# Mutations in a minibinder against a bacterial pleckstrin homology domain-containing protein

A histidine near the C-terminus marked the site studied on this bacterial pleckstrin homology domain-containing protein. It lay on a helix beside a methionine and several charged residues, facing a helical minibinder of 93 residues. All structures and binding outcomes were computed, and none was measured.

Target sequence: MFTIPVGDLINSYDGDSKIFSFDGEVFDGFYEDLKFLKPLLFTIKLIVIEDGIHGIFTNFSTEVSYENKKTGISIPEFERIWKTQIDPLDGDDINLVNTKNMTIDLKNVIREEIIMAFHSQNL

Starting binder: MRDPERTIRRVERIIREARRRYGRPRVRDIARGLLIIIEDIPEEEAEEKFRTFIEVMGDILSPEEIREAIREYARGAPPEIRRILEAFYRAVR

Backbone model:
């Protein structure tokens, strides 16, 4: 799964960080509409900020089947922020720290970035 | 089915938060918003809701920023997505 425990990091000081590398095997069951054809590789640096965690992905690469096409994906760098607080008026923000188990979930972020890259790269 | 009004509010939050954190919404943040609109809102409603989005965001997004994000997203898009993005592009004044 694409879940990172962040409890110790969140309780740390602003600017503190951890680095994780992902070099897993080819995954089944990521999403029905998007399948990995090669192992997904990336490094993510997670940095504590005032209201959450800033994540910087680097050297993101894989090959996917999406919309019945096969495409190599290579993204040098992209970033996201996971917030620790839910705005009650807004409901389900997709980039929130799961405060029940103190994790972040990368799954939807990874899908979004692959789709954007897929459409941008298929010129 | 997703609620289109909730989807537009979600996209608005993403872009206003990007402005708050980075001083301005980045092209990637706008493109992410476009992806969410296209995936969550039925095609027959998408152009109308995009016009609503433009009105709501008019105080923080320029037409040029929106056009740049549309162009970035559309480059490799399949014909059905490109058609939707062309309609969005024409709606930007």
């Amino acid at each position: 799964m694409f879940t990172i425990p962040v409890g110790d990091l969140i309780n740390s000081y602003d600017g503190d960080s951890k680095i994780f590398s992902f070099d897993g095997e080819v995954f089944d069951g990521f999403y029905e509409d998007l399948k990995f054809l090669k192992p997904l590789l990336f490094t993510i640096k997670l940095i504590v900020i005032e209201d959450g965690i800033h994540g910087i992905f680097t050297n993101f690469s894989t090959e996917v089947s999406y919309e019945n096409k096969k495409t190599g994906i290579s993204i040098p760098e992209f970033e996201r922020i996971w917030k620790t607080q839910i705005d009650p008026l807004d409901g389900d923000d997709i980039n929130l720290v799961n405060t029940k188990n103190m994790t972040i979930d990368l799954k939807n972020v990874i899908r979004e970035e692959i789709i954007m890259a897929f459409h941008s790269q298929n010129l | 089915m997703r609620d289109p009004e909730r989807t537009i509010r979600r996209v608005e939050r993403i872009i206003r938060e990007a402005r708050r954190r980075y001083g301005r919404p980045r092209v990637r943040d706008i493109a992410r918003g476009l992806l969410i609109i296209i995936e969550d809102i039925p095609e027959e409603e998408a152009e109308e809701k995009f016009r609503t989005f433009i009105e709501v965001m008019g105080d923080i997004l320029s037409p040029e920023e929106i056009r740049e994000a549309i162009r970035e997203y559309a480059r490799g898009a399949p014909p059905e997505i490109r058609r939707i993005l062309e309609a969005f592009y024409r709606a930007v004044r």

Each candidate was made from, and compared with, the best design so far. Mutated residues always belong to the binder.

## Thr31, Gln35, Arg72 and Trp73

This candidate had threonine in place of Ala31, glutamine in place of Leu35, arginine in place of Glu72 and tryptophan in place of Tyr73. In helix 2, Ala31 had grazed target Met116 and Leu35 had rested on Glu112. In helix 4, Glu72 had grazed target Ser120 and Tyr73 had lain against His119.

The binder was predicted to hold the target less firmly. No reliable pose emerged, and the mutations could not be judged separately.

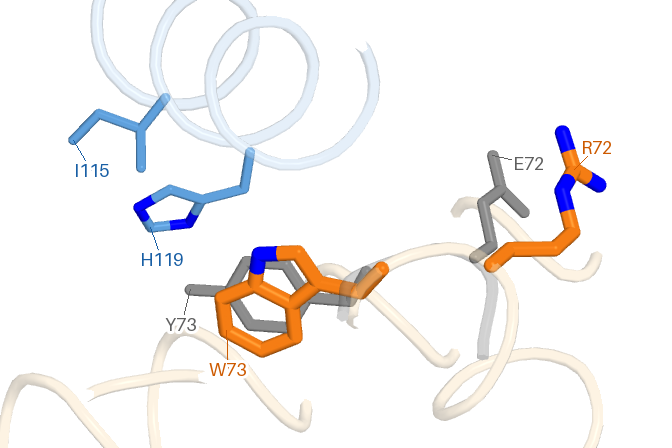
Arg72 and Trp73 overlaid on the earlier pose, with old side chains gray, new ones orange and target Ile115 and His119 blue. Dashes in these pictures mark polar contacts in a single prediction; the text counts only contacts that most of the models share.

## Ile76

Isoleucine was put in place of Gly76, a loop residue after helix 4 that shared a backbone hydrogen bond with target His119.

The binder was expected to attach less firmly, and its placement was uncertain. A β-branched side chain may have hindered the backbone shape needed for that bond.

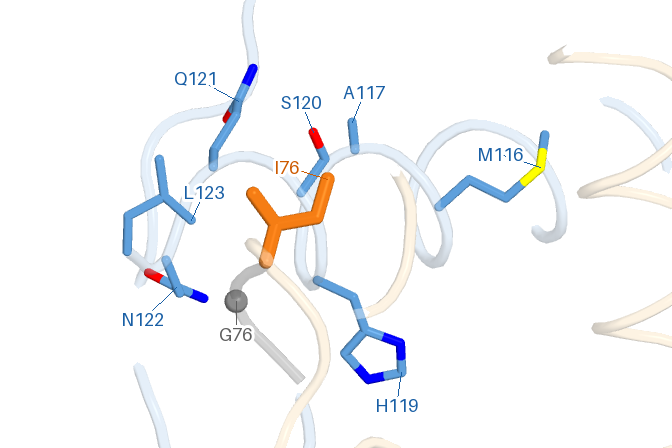
Ile76 overlaid on the earlier pose near target His119 and Ser120.

## Asn76

Asparagine was put in place of Gly76, the backbone partner of target His119.

Predicted affinity improved greatly, and Asn76 was carried forward. It kept the backbone bond and also packed against the histidine. Binder Arg10 gained a salt bridge to target Glu112 and binder Arg28 settled against target Met116 and Leu123, although binder Arg26 lost its bridge to target Glu79. Asparagine tolerates many glycine-like backbone conformations that isoleucine does not, so it probably added contact while preserving the turn.

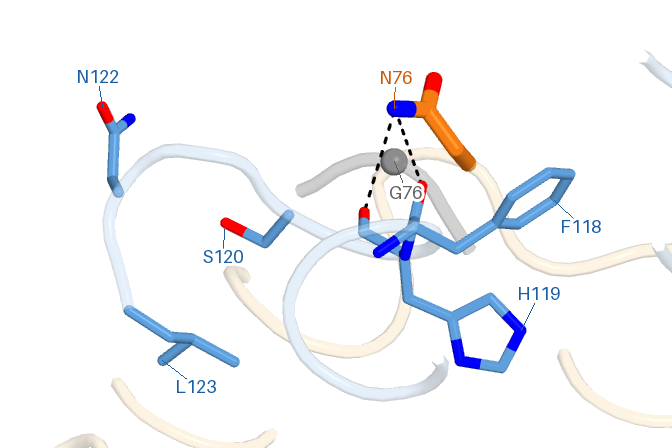
Asn76 beside target Phe118, His119 and Ser120.

## Leu10, Pro13, Phe35 and Asp76

This candidate had leucine in place of Arg10, proline in place of Arg13, phenylalanine in place of Leu35 and aspartate in place of Asn76. The helix 1 arginines had formed salt bridges, Arg10 with target Glu112 and Arg13 with target Asp87 and Asp90. Leu35 had covered target Glu112 and Ile115, and Asn76 had held His119.

It was predicted to bind far less avidly, with no dependable pose. Lost charge pairing and a proline within a helix were plausible, unseparated causes.

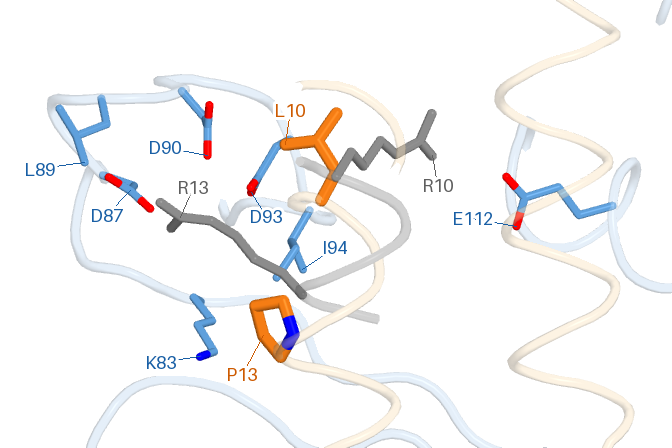
Leu10 and Pro13 overlaid on the earlier pose near target Asp87, Asp90 and Glu112.

## Leu28

Leucine was put in place of Arg28 in helix 2. Though close to the positive target Arg80, this arginine had paired with target Glu113, packed against Met116 and Leu123, and hydrogen-bonded to the Leu123 backbone.

The mutation was expected to weaken binding severely, and the complex could not be modelled reliably. Leucine can pack but cannot make either polar interaction, which suggested that the charged tip mattered.

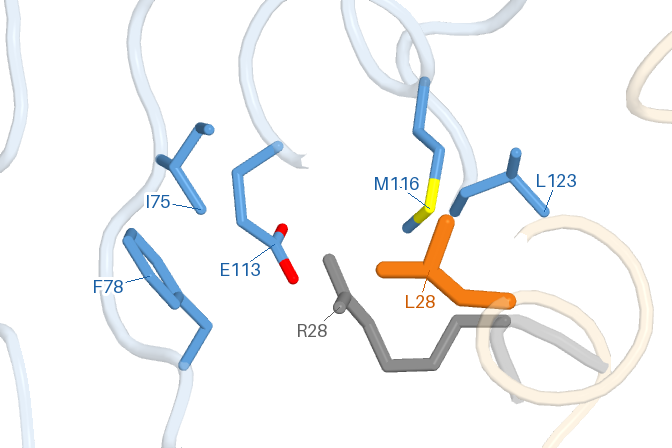
Leu28 overlaid on the earlier pose near target Glu113, Met116 and Leu123.

## Tyr10 and Lys21

Helix 1 received tyrosine in place of Arg10 and lysine in place of Arg21. Arg10 had engaged target Asp93 and Glu112. Arg21 had hydrogen-bonded to target His54, paired with Glu79 and lain on Ile81.

The modelled binder held the target far less firmly and had no settled pose. Tyrosine removed a charge and lysine offered fewer hydrogen-bond donors; either could have been responsible.

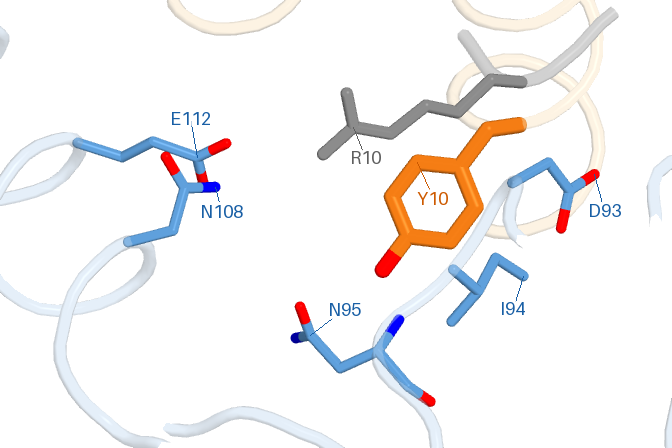
Tyr10 overlaid on the earlier pose near target Asp93 and Glu112.

## Met72 and Arg73

Helix 4 received methionine in place of Glu72 and arginine in place of Tyr73. Glu72 had hydrogen-bonded to target Ser120 and touched Leu123, while Tyr73 had both hydrogen-bonded to and packed against His119.

The binder was expected to attach far less firmly, and its position was unresolved. Together the mutations removed a polar group and an aromatic ring that had probably secured this end of the target helix.

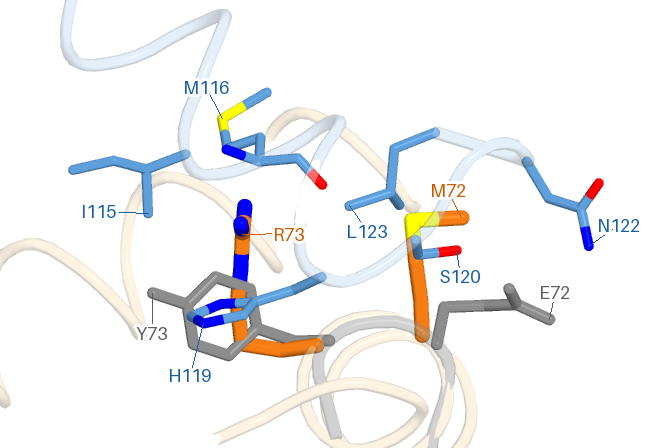
Met72 and Arg73 overlaid on the earlier pose near target His119, Ser120 and Leu123.

## Tyr13 and Leu28

This candidate had tyrosine in place of Arg13, which had paired with target Asp87 and Asp90, and leucine in place of Arg28, the partner of target Glu113.

Predicted affinity was badly compromised, with no trustworthy pose. Leu28 alone had done likewise, so little could be learned about Tyr13.

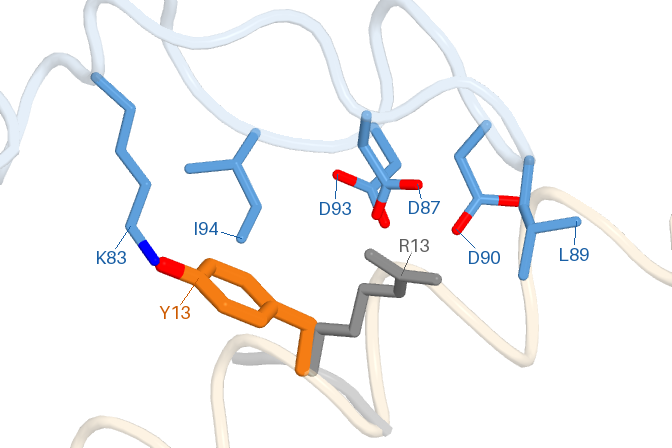
Tyr13 overlaid on the earlier pose near target Asp87, Asp90 and Ile94.

## Val19 and Gly56

Valine was put in place of Arg19 in helix 1, and glycine in place of Val56 in helix 3. Neither original residue had touched the target consistently.

The candidate was predicted to bind more avidly, and both mutations were kept. The new residues also lacked steady contacts. Binder Asn76 gained a hydrogen bond to target Lys69, while binder Arg10 lost its bonds to target Asp93 and Glu112, and binder Arg13 its bridge to target Asp87. These contacts did not explain the gain.

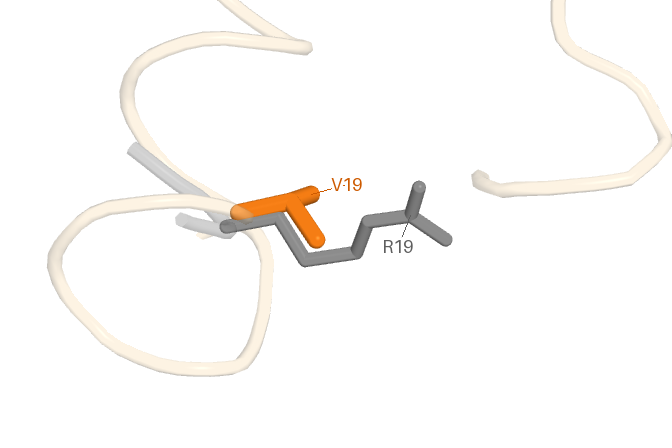
Val19, with no target residue near enough to be drawn.

## Thr6, Arg17, Ile32 and Asn39

This candidate had threonine in place of Arg6, arginine in place of Glu17, isoleucine in place of Arg32 and asparagine in place of Glu39. Arg6, Arg32 and Glu39 had formed salt bridges with target Asp92, Glu112 and Arg111, respectively. Arg32 had also lain on target Arg80 and Met116, whereas Glu17 had only brushed Ile81 and Lys83.

The mutations were expected to weaken binding sharply, and no reliable pose was found. The combined loss of charge complementarity was the likely cause.

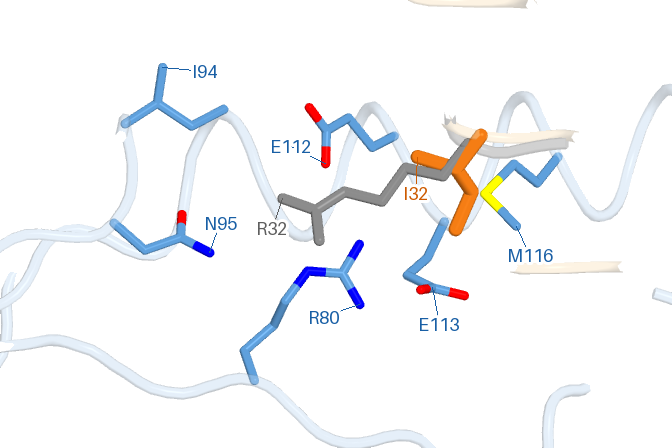
Ile32 overlaid on the earlier pose near target Arg80, Glu112 and Met116.

## Lys27, Glu29, Val31 and Ser57

Helix 2 received lysine in place of Val27, glutamate in place of Asp29 and valine in place of Ala31, and helix 3 received serine in place of Met57. Val27 had grazed target Leu123 and Ala31 had packed against it; the others had made no steady contact.

The binder was predicted to hold the target more firmly, and all four were carried forward. Lys27 hydrogen-bonded to the backbone of target Asn122 and lay on Leu123, while Val31 spanned target Met116 and Leu123. Glu29 and Ser57 stayed out of steady contact. Binder Arg10 regained target Glu112, although binder Arg28 lost its hydrogen bond to target Leu123. Fuller coverage of the target's hydrophobic tail may have helped, but no mutation was tested alone.

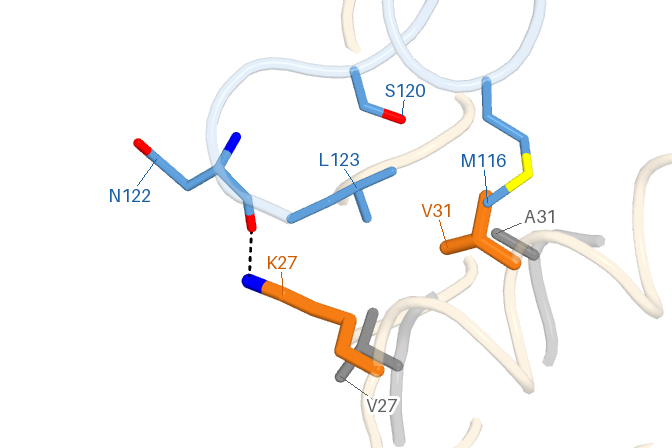
Lys27 and Val31 beside target Met116, Asn122 and Leu123.

## Val17 and Met21

Helix 1 received valine in place of Glu17, by then paired with target Lys83, and methionine in place of Arg21, which had engaged target His54, Glu79 and Ile81.

The binder was expected to attach far less firmly. Met21 still packed against target Ile81 and Val17 just reached it, but their salt bridges and the His54 hydrogen bond were gone. Hydrophobic contact apparently could not replace polar pairing on these target strands.

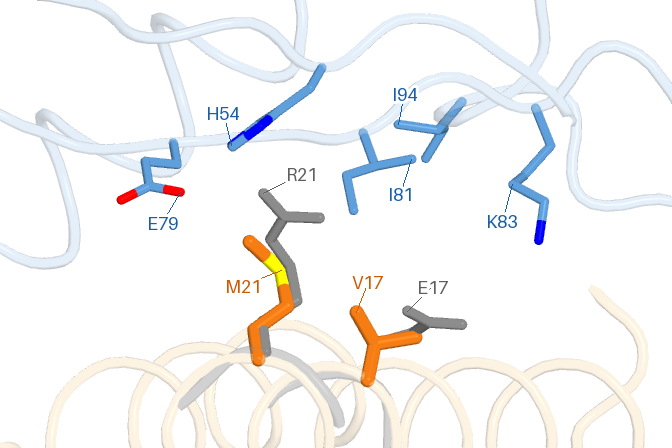
Val17 and Met21 beside target His54, Glu79, Ile81 and Lys83.

## Glu24, Ala31, Leu73 and Arg76

This candidate had glutamate in place of Arg24, alanine in place of Val31, leucine in place of Tyr73 and arginine in place of Asn76. Arg24, in a loop, had lacked steady contacts. Val31 had covered target Met116 and Leu123, and Tyr73 and Asn76 had both held His119.

Predicted affinity fell steeply, and the pose was indeterminate. Changing both of those histidine partners may have contributed.

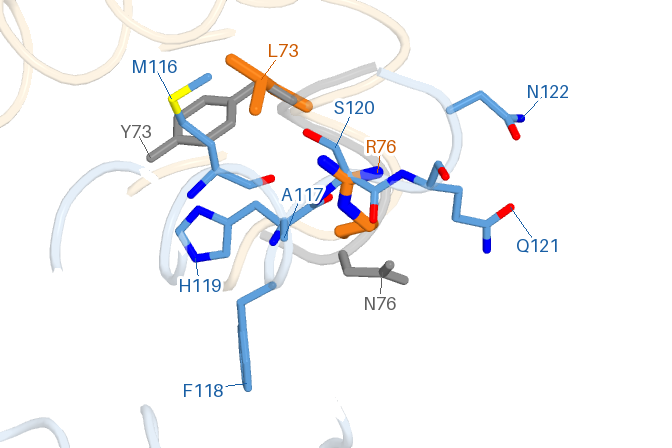
Leu73 and Arg76 overlaid on the earlier pose near target Met116, His119 and Ser120.

## Tyr13, Ile39, Asn72 and Gly76

This candidate had tyrosine in place of Arg13, isoleucine in place of Glu39, asparagine in place of Glu72 and glycine in place of Asn76. Arg13 had paired with target Asp93, and Glu39 with target Arg111. Glu72 had hydrogen-bonded to the backbone of target Gln121 and Asn122, and Asn76 had held His119.

It was predicted to bind far less avidly. Tyr13 hydrogen-bonded to target Lys83 and touched Ile94, and Ile39 packed against target Ile115. Asn72 only skimmed target Ser120, Gly76 kept just the backbone bond, and binder Lys27 released target Asn122. The new contacts seemingly did not offset the lost salt bridges and looser grip on the tail.

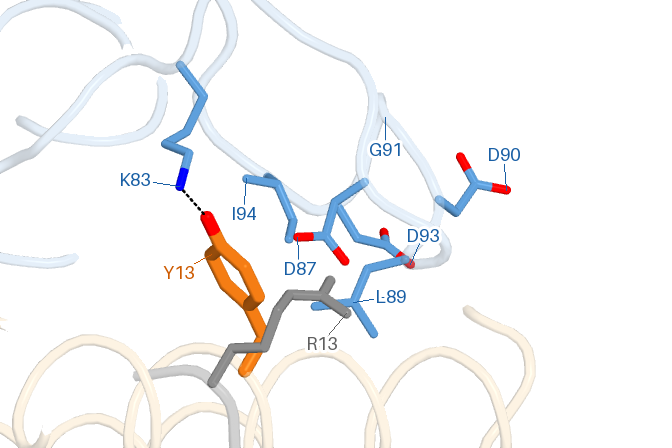
Tyr13 beside target Lys83, Asp93 and Ile94.

## Met13, Ala21, Tyr36 and Arg76

This candidate had methionine in place of Arg13, alanine in place of Arg21, tyrosine in place of Ile36 and arginine in place of Asn76. The original arginines had paired with target Asp93 and Glu79, respectively. Ile36, in helix 2, had grazed target Glu112, and Asn76 had held His119.

The mutations were expected to weaken binding greatly. With no credible pose and several contacts altered at once, no single cause could be assigned.

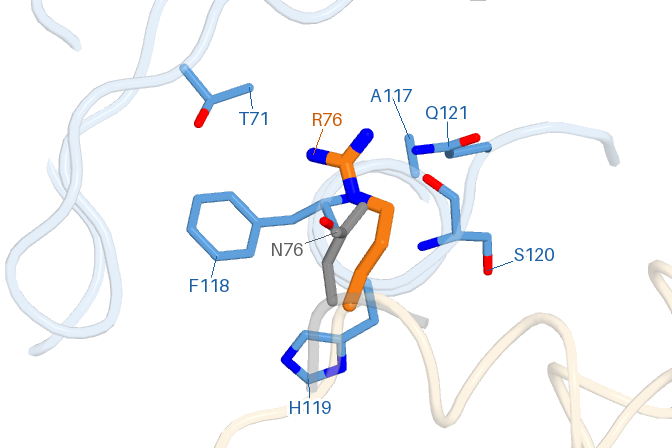
Arg76 overlaid on the earlier pose near target Phe118, His119 and Ser120.

## Arg76

Arginine was put in place of Asn76, which had packed against target His119 and bonded to its backbone.

The modelled binder held the target far less firmly, with no reliable placement. A long, charged side chain probably suited this turn poorly. This mutation alone could have accounted for the losses in both earlier candidates that carried it.

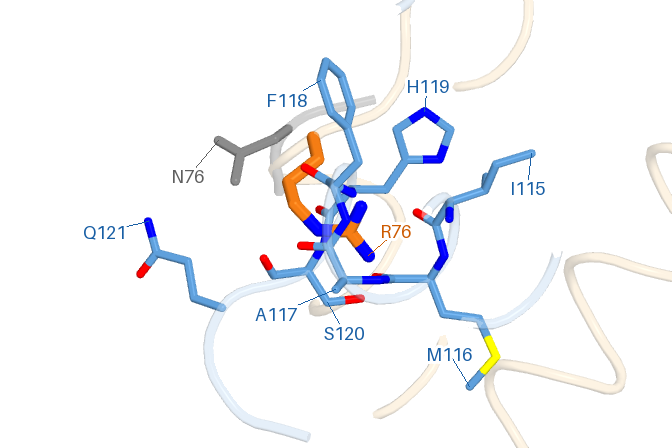
Arg76 overlaid on the earlier pose near target Met116, His119 and Gln121.

## The overall best design

The best design combined Val19, Lys27, Glu29, Val31, Gly56, Ser57 and Asn76. It had a confidently modelled interface and was predicted to bind far better than the starting binder.

Final binder: MRDPERTIRRVERIIREAVRRYGRPRKREIVRGLLIIIEDIPEEEAEEKFRTFIEGSGDILSPEEIREAIREYARNAPPEIRRILEAFYRAVR

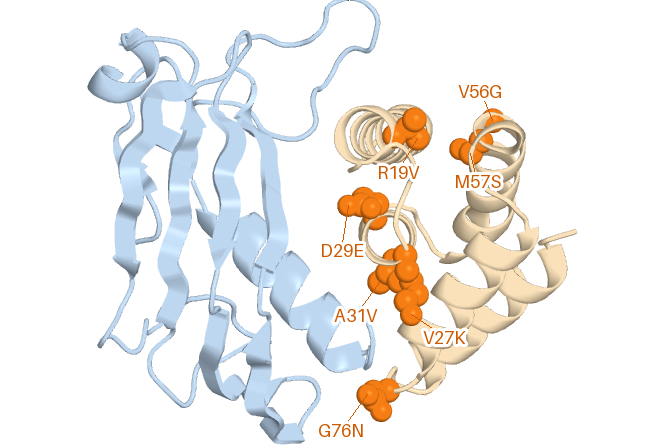
The final complex, with the target pale blue, the binder pale orange and side chains differing from the start as orange spheres.

## What the predictions favored

Single mutations gave the clearest evidence. The predictions favored asparagine at binder position 76, against target His119, over glycine, isoleucine or arginine. They also favored arginine over leucine at binder position 28, opposite target Glu113.

The remaining preferences rested on grouped mutations and modelled contacts. Around the target's C-terminus, the predictions favored an aromatic hydrogen-bonding residue at binder position 73, a compact hydrophobic one at 31, and long polar side chains at 27 and 72 that reached the target backbone. Binder Leu35 supplied packing against target Ile115. Elsewhere they favored complementary charges: binder arginines at 6, 10, 13, 21 and 32 facing the target's acidic residues, and binder glutamates at 17 and 39 facing target Lys83 and Arg111. The changes to avoid were bulky side chains at binder position 76 and the exchange of these salt bridges for uncharged contacts.